An exposed β-strand edge offers backbone hydrogen bonds, but a partner that uses them must also accommodate the surrounding side chains. On the preprotein translocase subunit SecB from Sphingomonadaceae, such an edge lay beside a helical surface that mixed nonpolar and charged groups, and a 77-residue minibinder had to fit both. All structures and outcomes described here were computed, and none was measured in an experiment.

Target sequence: MAGNAATVDSKVYNALIGHATLRGIWMTESRFDMSPQVLDPDDVPLSHSLRTHDVEVTLEDEGVVYGFVRFEAVSRRKRKRVINVAAKYFVSYRVEGGCDQAMAELFMDRVGKLAAYPYFRALVASLVGQAGAQVPTLPIMTFQPRSIRYASDRETVAD

Starting binder: REIVLDWTVDPDGTVRFRVEITSSDKDDDKVKFFDGSVKFSSGSPSASLFLFNLFFLLLSLGDDDEEIEEALEDLLR

The predicted pose of the binder on its target:
């Protein structure tokens, strides 16, 4: 009974991480569009969407697993896209001891997406920041990557 | 699987969001929805951080509804 799928996936996920080596993450495609209308002082609120897609996964001999991870970030006003960032990342791992296709797909769907997401987050921040360099900071894509550090406050090291 | 995080920010600083998770099955996709809202102080930059951390959390979770709901409750705490 490994409990629910998330619990079993976590144990399989951790085991695969122990036997997987990242070969690389390469951005192979990106799109950025911004309408100047986003800069206007307008009381019509924006709506925002952040999306990931299924990963197309290939398993080769020698335990090489690769796939394409895609993210999209879109902001709209009155159903018009005023900001659009999309990127595709080629992600590749070597899994010691190999794996089958189903495991490779699960691995890339979870580990591959997690590995690529920080790059997409940084891309969005960079593009929105450059687009706003001559105007006030846009509120939709401002972020502060501080939460990563607080995880070490769980003091198990001290005693 | 495909994850979509949608949100709006109200004038009073309330962020209203919806999470949609689509998992591929043989015949049909399975779709799950989770809704929530969080109020941030005016001028606070923490809404963007919250939403990116939420998306990161969603990427790390499995498909168990109870686990997802518990993780969302913990994050909103």
């Amino acid at each position: 009974m490994a409990g629910n799928a998330a619990t079993v996936d976590s144990k399989v996920y951790n085991a695969l991480i122990g036997h997987a080596t990242l070969r690389g993450i390469w951005m192979t495609e990106s799109r950025f569009d911004m309408s100047p209308q986003v800069l206007d002082p307008d009381d019509v609120p924006l709506s925002h969407s952040l999306r990931t897609h299924d990963v197309e996964v290939t398993l080769e001999d020698e335990g090489v697993v690769y796939g394409f991870v895609r993210f999209e970030a879109v902001s709209r006003r009155k159903r018009k896209r005023v900001i659009n960032v999309a990127a595709k990342y080629f992600v590749s791992y070597r899994v010691e001891g190999g794996c089958d296709q189903a495991m490779a797909e699960l691995f890339m769907d979870r580990v591959g997406k997690l590995a690529a997401y920080p790059y997409f987050r940084a891309l969005v921040a960079s593009l929105v920041g450059q687009a706003g360099a001559q105007v006030p900071t846009l509120p939709i894509m401002t972020f502060q990557p501080r939460s990563i550090r607080y995880a070490s406050d769980r003091e198990t090291v001290a005693d | 699987r495909e994850i979509v995080l949608d949100w709006t920010v109200d004038p009073d600083g309330t962020v209203r969001f919806r999470v949609e998770i689509t998992s591929s099955d043989k015949d049909d996709d399975k779709v799950k929805f989770f809704d929530g809202s969080v109020k941030f102080s005016s001028g606070s930059p923490s809404a963007s951080l919250f939403l990116f951390n939420l998306f990161f959390l969603l990427l790390s979770l499995g498909d168990d509804d109870e686990e997802i709901e518990e993780a969302l409750e913990d994050l909103l705490r």

In the starting model, the binder's first strand paired with target H48, L50 and T52. Its first helix laid F52, F55, F56 and L59 across a target surface that included L50, L114 and Y117. Every substitution below was made in the binder, and each variant was built on and compared with the running best.

## Step 1

R to P at position 1 — predicted call: no real difference. Binder R1 had formed a salt bridge with target D109 and backbone hydrogen bonds to D54, D109 and K113. Proline kept only the bond to K113, but also removed a positive charge near target R110, so loss and relief may have balanced. The starting design was retained.

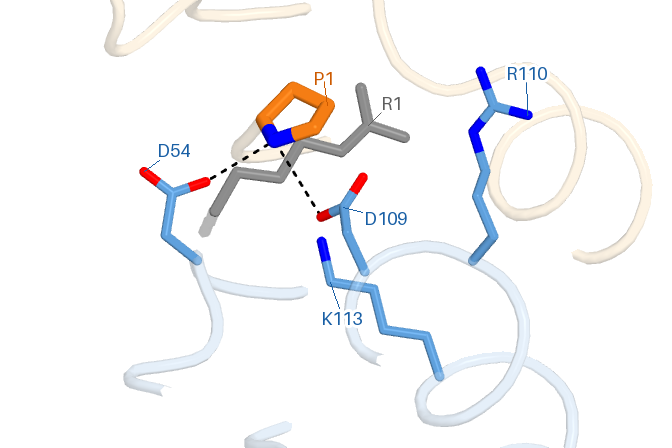
R to P at position 1 near target D54, D109, R110 and K113, with the old side chain gray, the new one orange and target residues blue. Each close-up shows one of several predicted models, with close polar atoms joined by dashes; only those that persist from model to model count as bonds in the text.

## Step 2

What I to V at position 3, L to T at 49, F to Y at 55 and L to A at 59 did to predicted binding was reduce it sharply. The variant could not be placed reliably and was dropped. Binder F55 had rested against target L50, F71 and Y117, and binder L59 against K113, L114 and Y117. Adding a hydroxyl to one and truncating the other may have spoiled that packing.

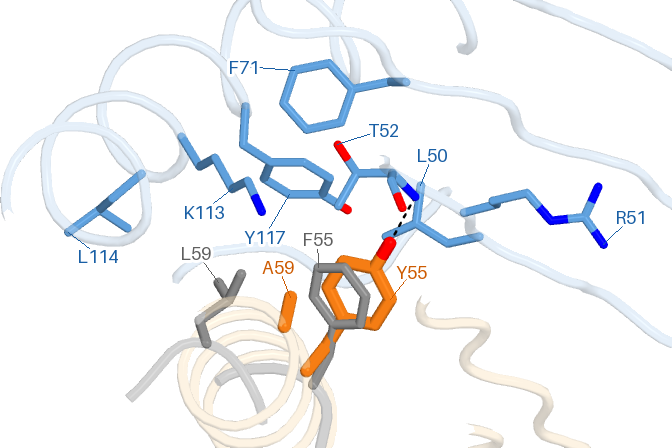
F to Y at position 55 and L to A at 59, with target L50, F71, K113, L114 and Y117.

## Step 3

This step examined L to A at position 49, which was predicted to enhance binding. The leucine had only grazed target R121, F143, Q144 and R146, and alanine stayed marginally in touch with R121. The binder shifted: its N53 gained a hydrogen bond to target R121, and its F52 traded packing on target Y117 for V124. The smaller side chain probably let the helix settle differently. This variant became the running best.

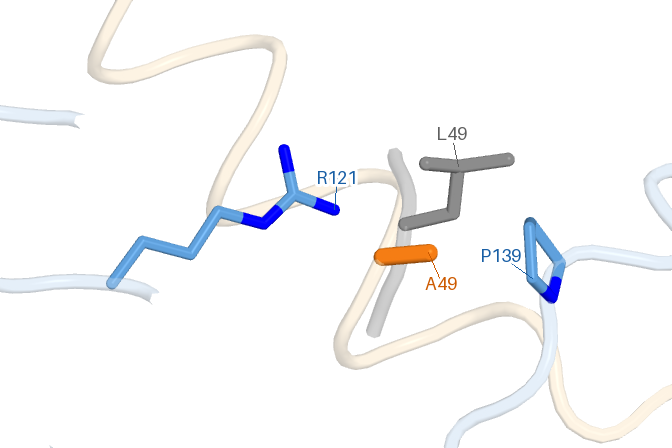
L to A at position 49 near target R121 and P139, with the old binder laid onto the new pose.

## Step 4

W to Q at position 7, S to E at 37, F to W at 40 and A to L at 49 — predicted call: worse. Binder Q7 kept the backbone bond to target H48 but lost the indole's packing on H48, S49 and L50. That loss and the return of leucine at 49 plausibly outweighed new contacts, including binder W40 on target F143. None of these substitutions was kept.

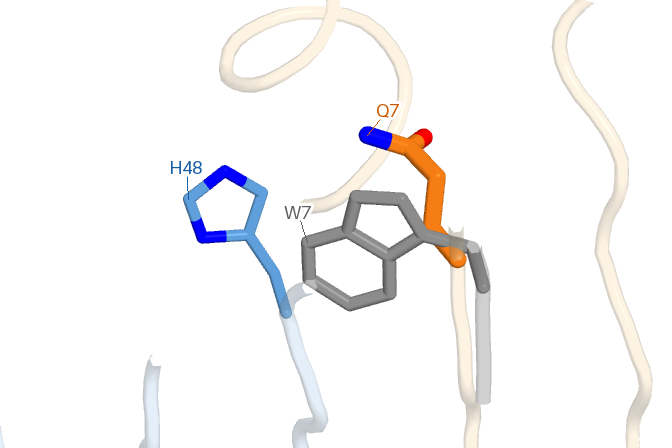
W to Q at position 7 beside target H48.

## Step 5

The effect of E to N at position 2, T to S at 8, S to T at 41 and L to Y at 61 was to weaken predicted binding greatly. Position 2 lost its packing on target H53 and the pose moved, while the other substituted positions changed little in their contacts. The contacts did not explain so large a decline, and the running best stood.

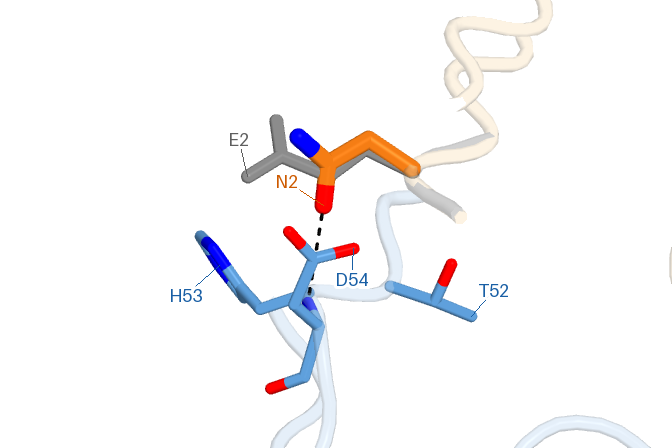
E to N at position 2 near target T52, H53 and D54.

## Step 6

Next came R to L at position 1, D to E at 35, F to I at 55 and L to T at 59, with a prediction of much weaker binding. No dependable pose emerged, and the set was discarded. The smaller, β-branched residues at 55 and 59 may have covered the surface around target Y117 poorly, and such residues also tend to be less favorable in helices.

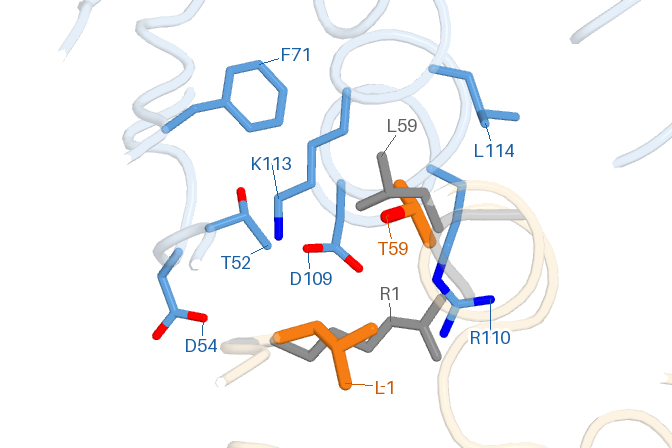
R to L at position 1 and L to T at 59, laid onto the earlier pose near target D54, D109, R110, K113 and L114.

## Step 7

R to P at position 1, T to I at 8, F to W at 52 and L to I at 59 — predicted call: better. Binder W52 kept the contacts with target L50, R121 and V124 and added packing on Y117 and F120. Binder I59 reached target L114, and binder I8 lay against target P45 instead of S47. Meanwhile binder S60 left target L114, and binder D63 lost its salt bridge to target R110. The larger indole offered a plausible reason for the gain, although it was never tested alone. All four substitutions were carried forward.

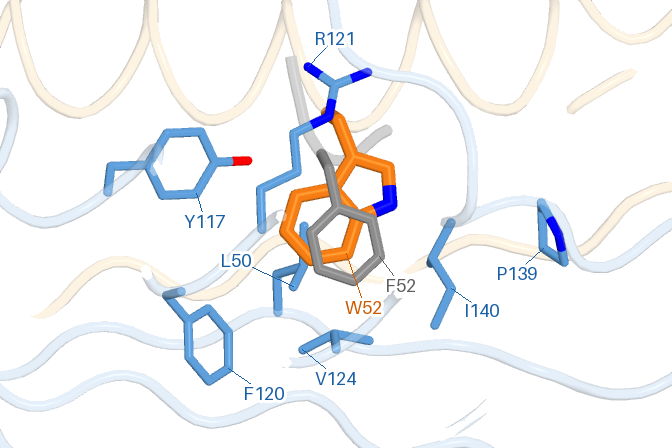
F to W at position 52 among target L50, Y117, F120, R121 and V124.

## Step 8

What E to R at position 2, I to V at 3, F to M at 56 and G to A at 62 did to modelled binding was reduce it severely. Binder R2 gained a salt bridge with target D54, but position 3 lost its packing on target T52, and position 56 its packing on L114. The new charge pair apparently could not compensate for the other changes, and the variant was set aside.

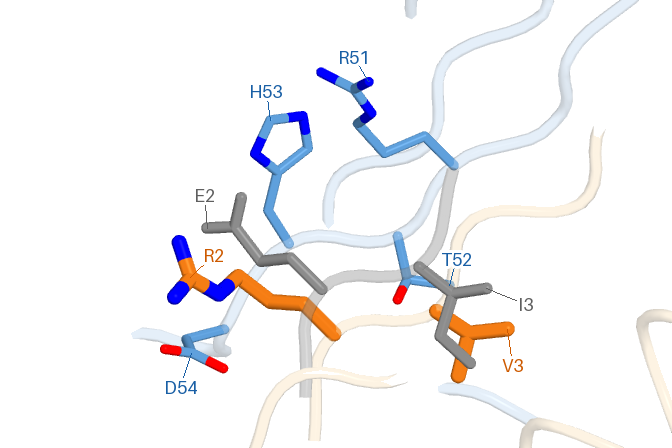
E to R at position 2 and I to V at 3, along target R51, T52, H53 and D54.

## Step 9

This step tested I to L at position 3, V to I at 4, I to E at 59 and L to R at 61, and the prediction was far weaker binding. Binder E59 formed a hydrogen bond with target T52 and a salt bridge with K113, but gave up the packing on K113, L114 and Y117. Binder W52 also lost its hold on target F120 and R121. A carboxylate is costly to remove from water, which may have made it a poor fit here. The running best was unchanged.

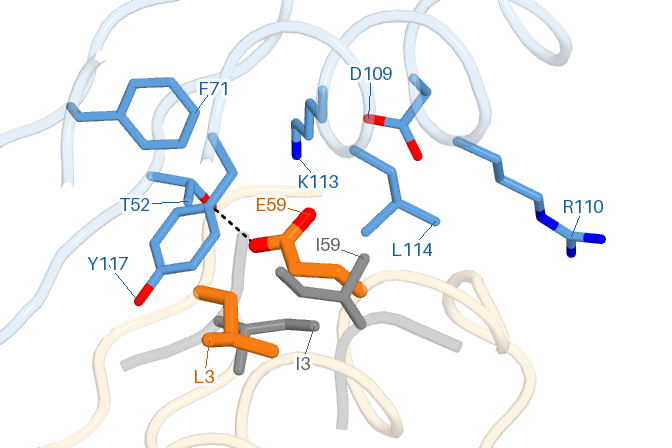
I to E at position 59 and I to L at 3, with target T52, K113, L114 and Y117.

## Step 10

S to E at position 46, F to E at 56, S to Q at 60 and L to Q at 76 — predicted call: better. Binder E56 still lay against target Y117, while binder Q60 took over the contact with target L114. Positions 46 and 76 made no lasting contact. Added negative charge may have suited a site rich in arginine and lysine, although neither glutamate formed a salt bridge. The whole set entered the running best.

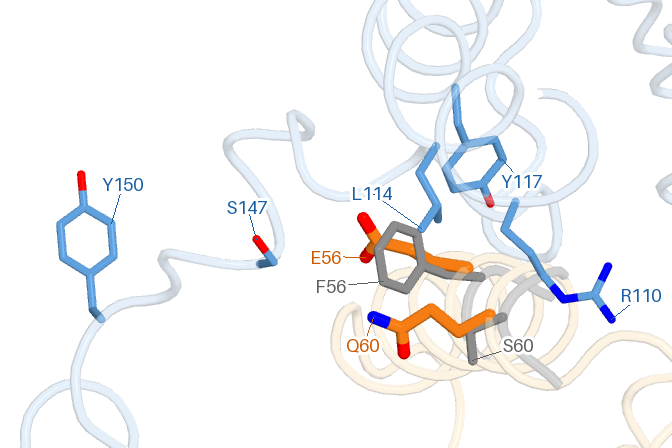
F to E at position 56 and S to Q at 60, near target R110, L114 and Y117.

## Step 11

Together, D to Q at position 25, P to Q at 45, L to T at 61 and G to L at 62 lowered predicted binding steeply. Binder L62 gained a backbone hydrogen bond to target R110, while binder S24 lost its bond to target D54. These small changes explained little, though replacing a flexible glycine may have strained the loop. The variant was not retained.

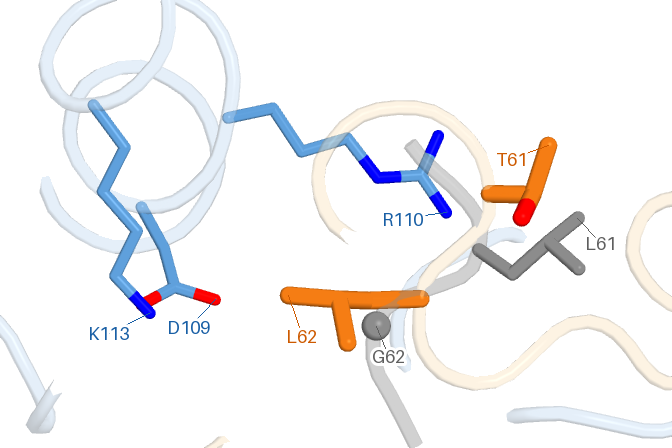
G to L at position 62 and L to T at 61, near target D109, R110 and K113.

## Step 12

D to H at position 27 was examined alone and was predicted to do essentially nothing to binding. Neither side chain engaged the target steadily from this loop, consistent with the indifference to its charge. The running best kept D27.

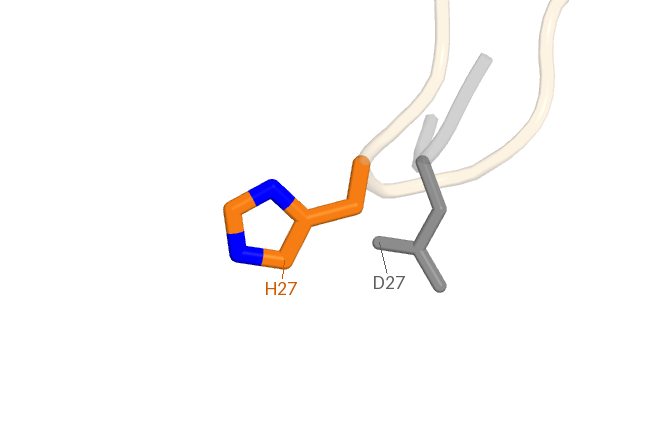
D to H at position 27, with the old binder laid onto the new pose and no target residue close enough to draw.

## Step 13

E to I at position 2, L to I at 5, D to L at 6 and F to I at 55 — predicted call: far worse. Binder I55 still reached target L50 and Y117, but not R51, T52 or F71, suggesting that it could not span the space the ring had filled. Position 2 also lost its salt bridge with target R51 and its backbone bond to D54. Either change could have contributed, and the set was dropped.

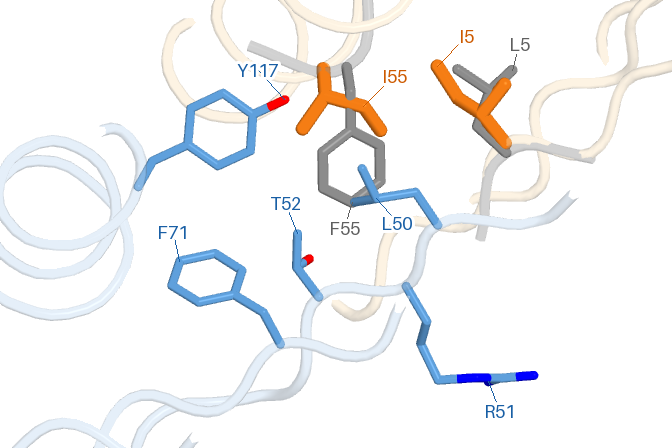
F to I at position 55 and L to I at 5, with target L50, R51, T52, F71 and Y117.

## Step 14

What E to D at position 2 did to predicted binding was essentially nothing. The shorter acid lost the salt bridge with target R51, but leaned on H53 and hydrogen-bonded to the backbone of D54, despite their like charges. The salt bridge therefore seemed replaceable. Binder E2 stayed.

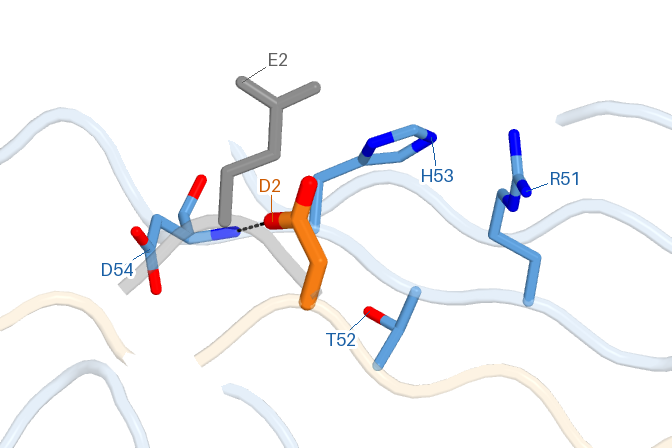
E to D at position 2 beside target R51, T52, H53 and D54.

## Step 15

The next variant combined I to F at position 3, V to K at 4, D to A at 6 and F to D at 55, and was predicted to bind far more weakly. It yielded no trustworthy pose and was discarded. Aspartate at 55 would have put a charge where the ring had met target L50, F71 and Y117, a likely penalty, although the strand substitutions could also have mattered.

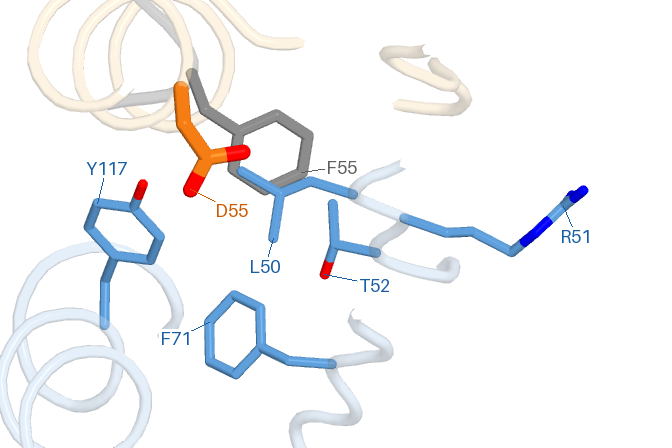
F to D at position 55, laid onto the earlier pose among target L50, R51, T52, F71 and Y117.

## Step 16

L to Q at position 5, D to Q at 6, S to W at 48 and N to D at 53 — predicted call: worse. Binder W48 met target H48, binder D53 formed a salt bridge with target R121, and the backbone pairing at position 5 survived. Binder S24 lost its bond to target D54, but the contacts gave no clear reason for the decline. The running best stood.

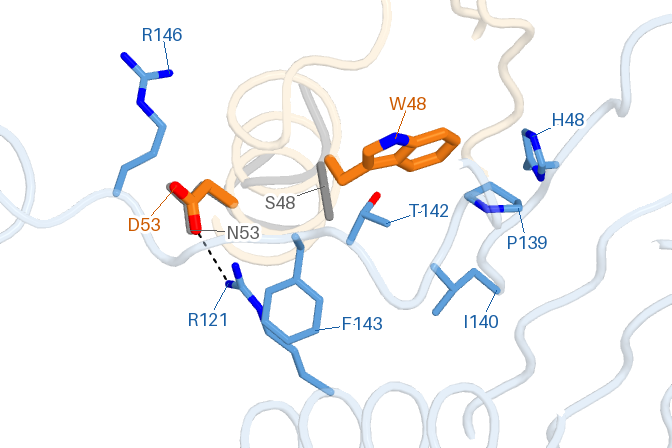
S to W at position 48 and N to D at 53, near target H48, R121 and F143.

## Step 17

Relative to the running best, S to P at position 24 left predicted binding about the same. Proline removed the hydrogen bond to target D54, suggesting that its loss alone had not caused the declines in steps 11 and 16. Serine was retained.

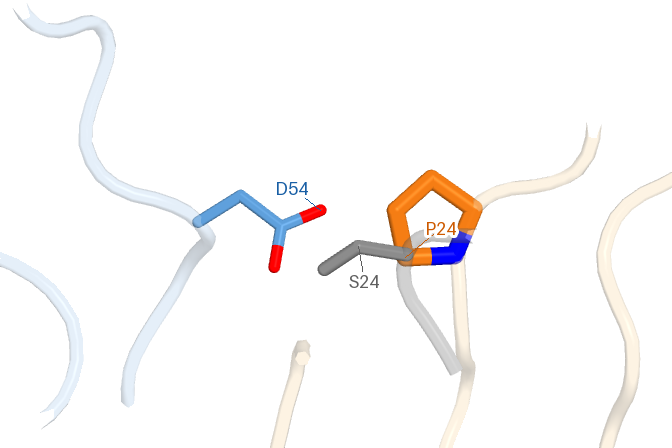
S to P at position 24 beside target D54.

## Step 18

This step examined E to I at position 2, D to E at 25, K to M at 32 and F to I at 55, with a prediction of greatly reduced binding. As in step 13, binder I55 fell short of target R51, T52 and F71, and binder I2 lost the polar contacts with R51 and D54. The repetition implicated this shared pair without separating its members. The variant was dropped.

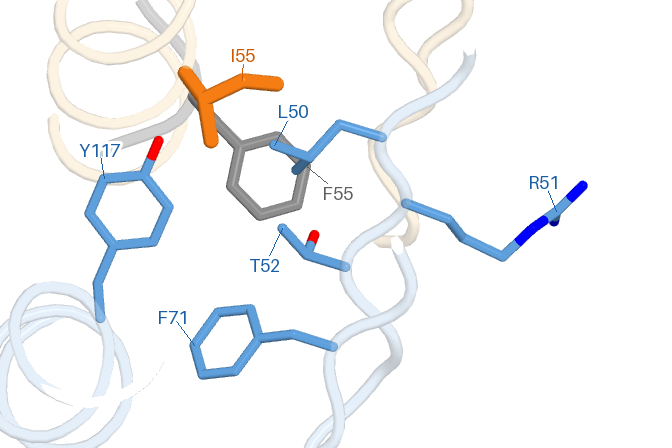
F to I at position 55 among target L50, R51, T52, F71 and Y117.

## The resulting design

The best design overall came from step 10. It had a confidently modelled interface and was predicted to bind far better than the start. It carried A49 from step 3; P1, I8, W52 and I59 from step 7; and E46, E56, Q60 and Q76 from step 10.

Final binder: PEIVLDWIVDPDGTVRFRVEITSSDKDDDKVKFFDGSVKFSSGSPEASAFLWNLFELLIQLGDDDEEIEEALEDLQR

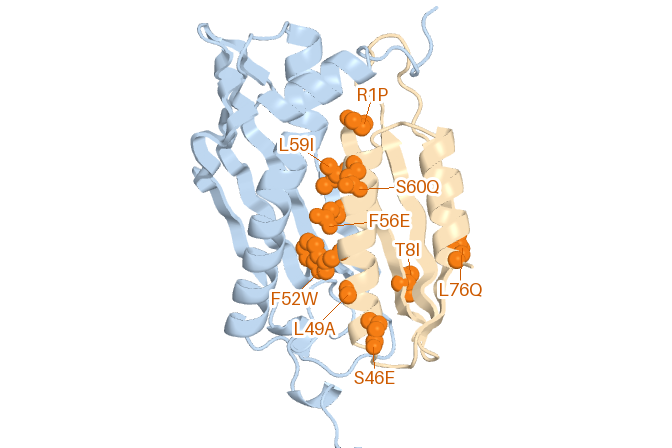
The final complex, with the target pale blue, the binder pale orange and side chains that differ from the start as orange spheres.

The predictions favored a binder that paired a strand with the target's edge and laid a helix beside it. Binder I3, L5 and W7 supplied backbone bonds to target T52, L50 and H48, with the isoleucine and tryptophan adding side-chain packing. Either acid served at position 2. On the helix, the favored arrangement had a large aromatic at 52 reaching target F120 and V124, phenylalanine at 55 spanning L50, F71 and Y117, and an aliphatic residue at 59 against K113 and L114. A small residue at 49, the only gain isolated by a single substitution, accompanied a hydrogen bond from binder N53 to target R121. Long polar side chains were accommodated at 56 and 60.

The predictions disfavored variants that replaced binder F55 or I3, made position 59 small or polar, or removed the indole at 7 or the acid at 2, although each of these changes came with others. An added salt bridge did not rescue variants that gave up nonpolar packing.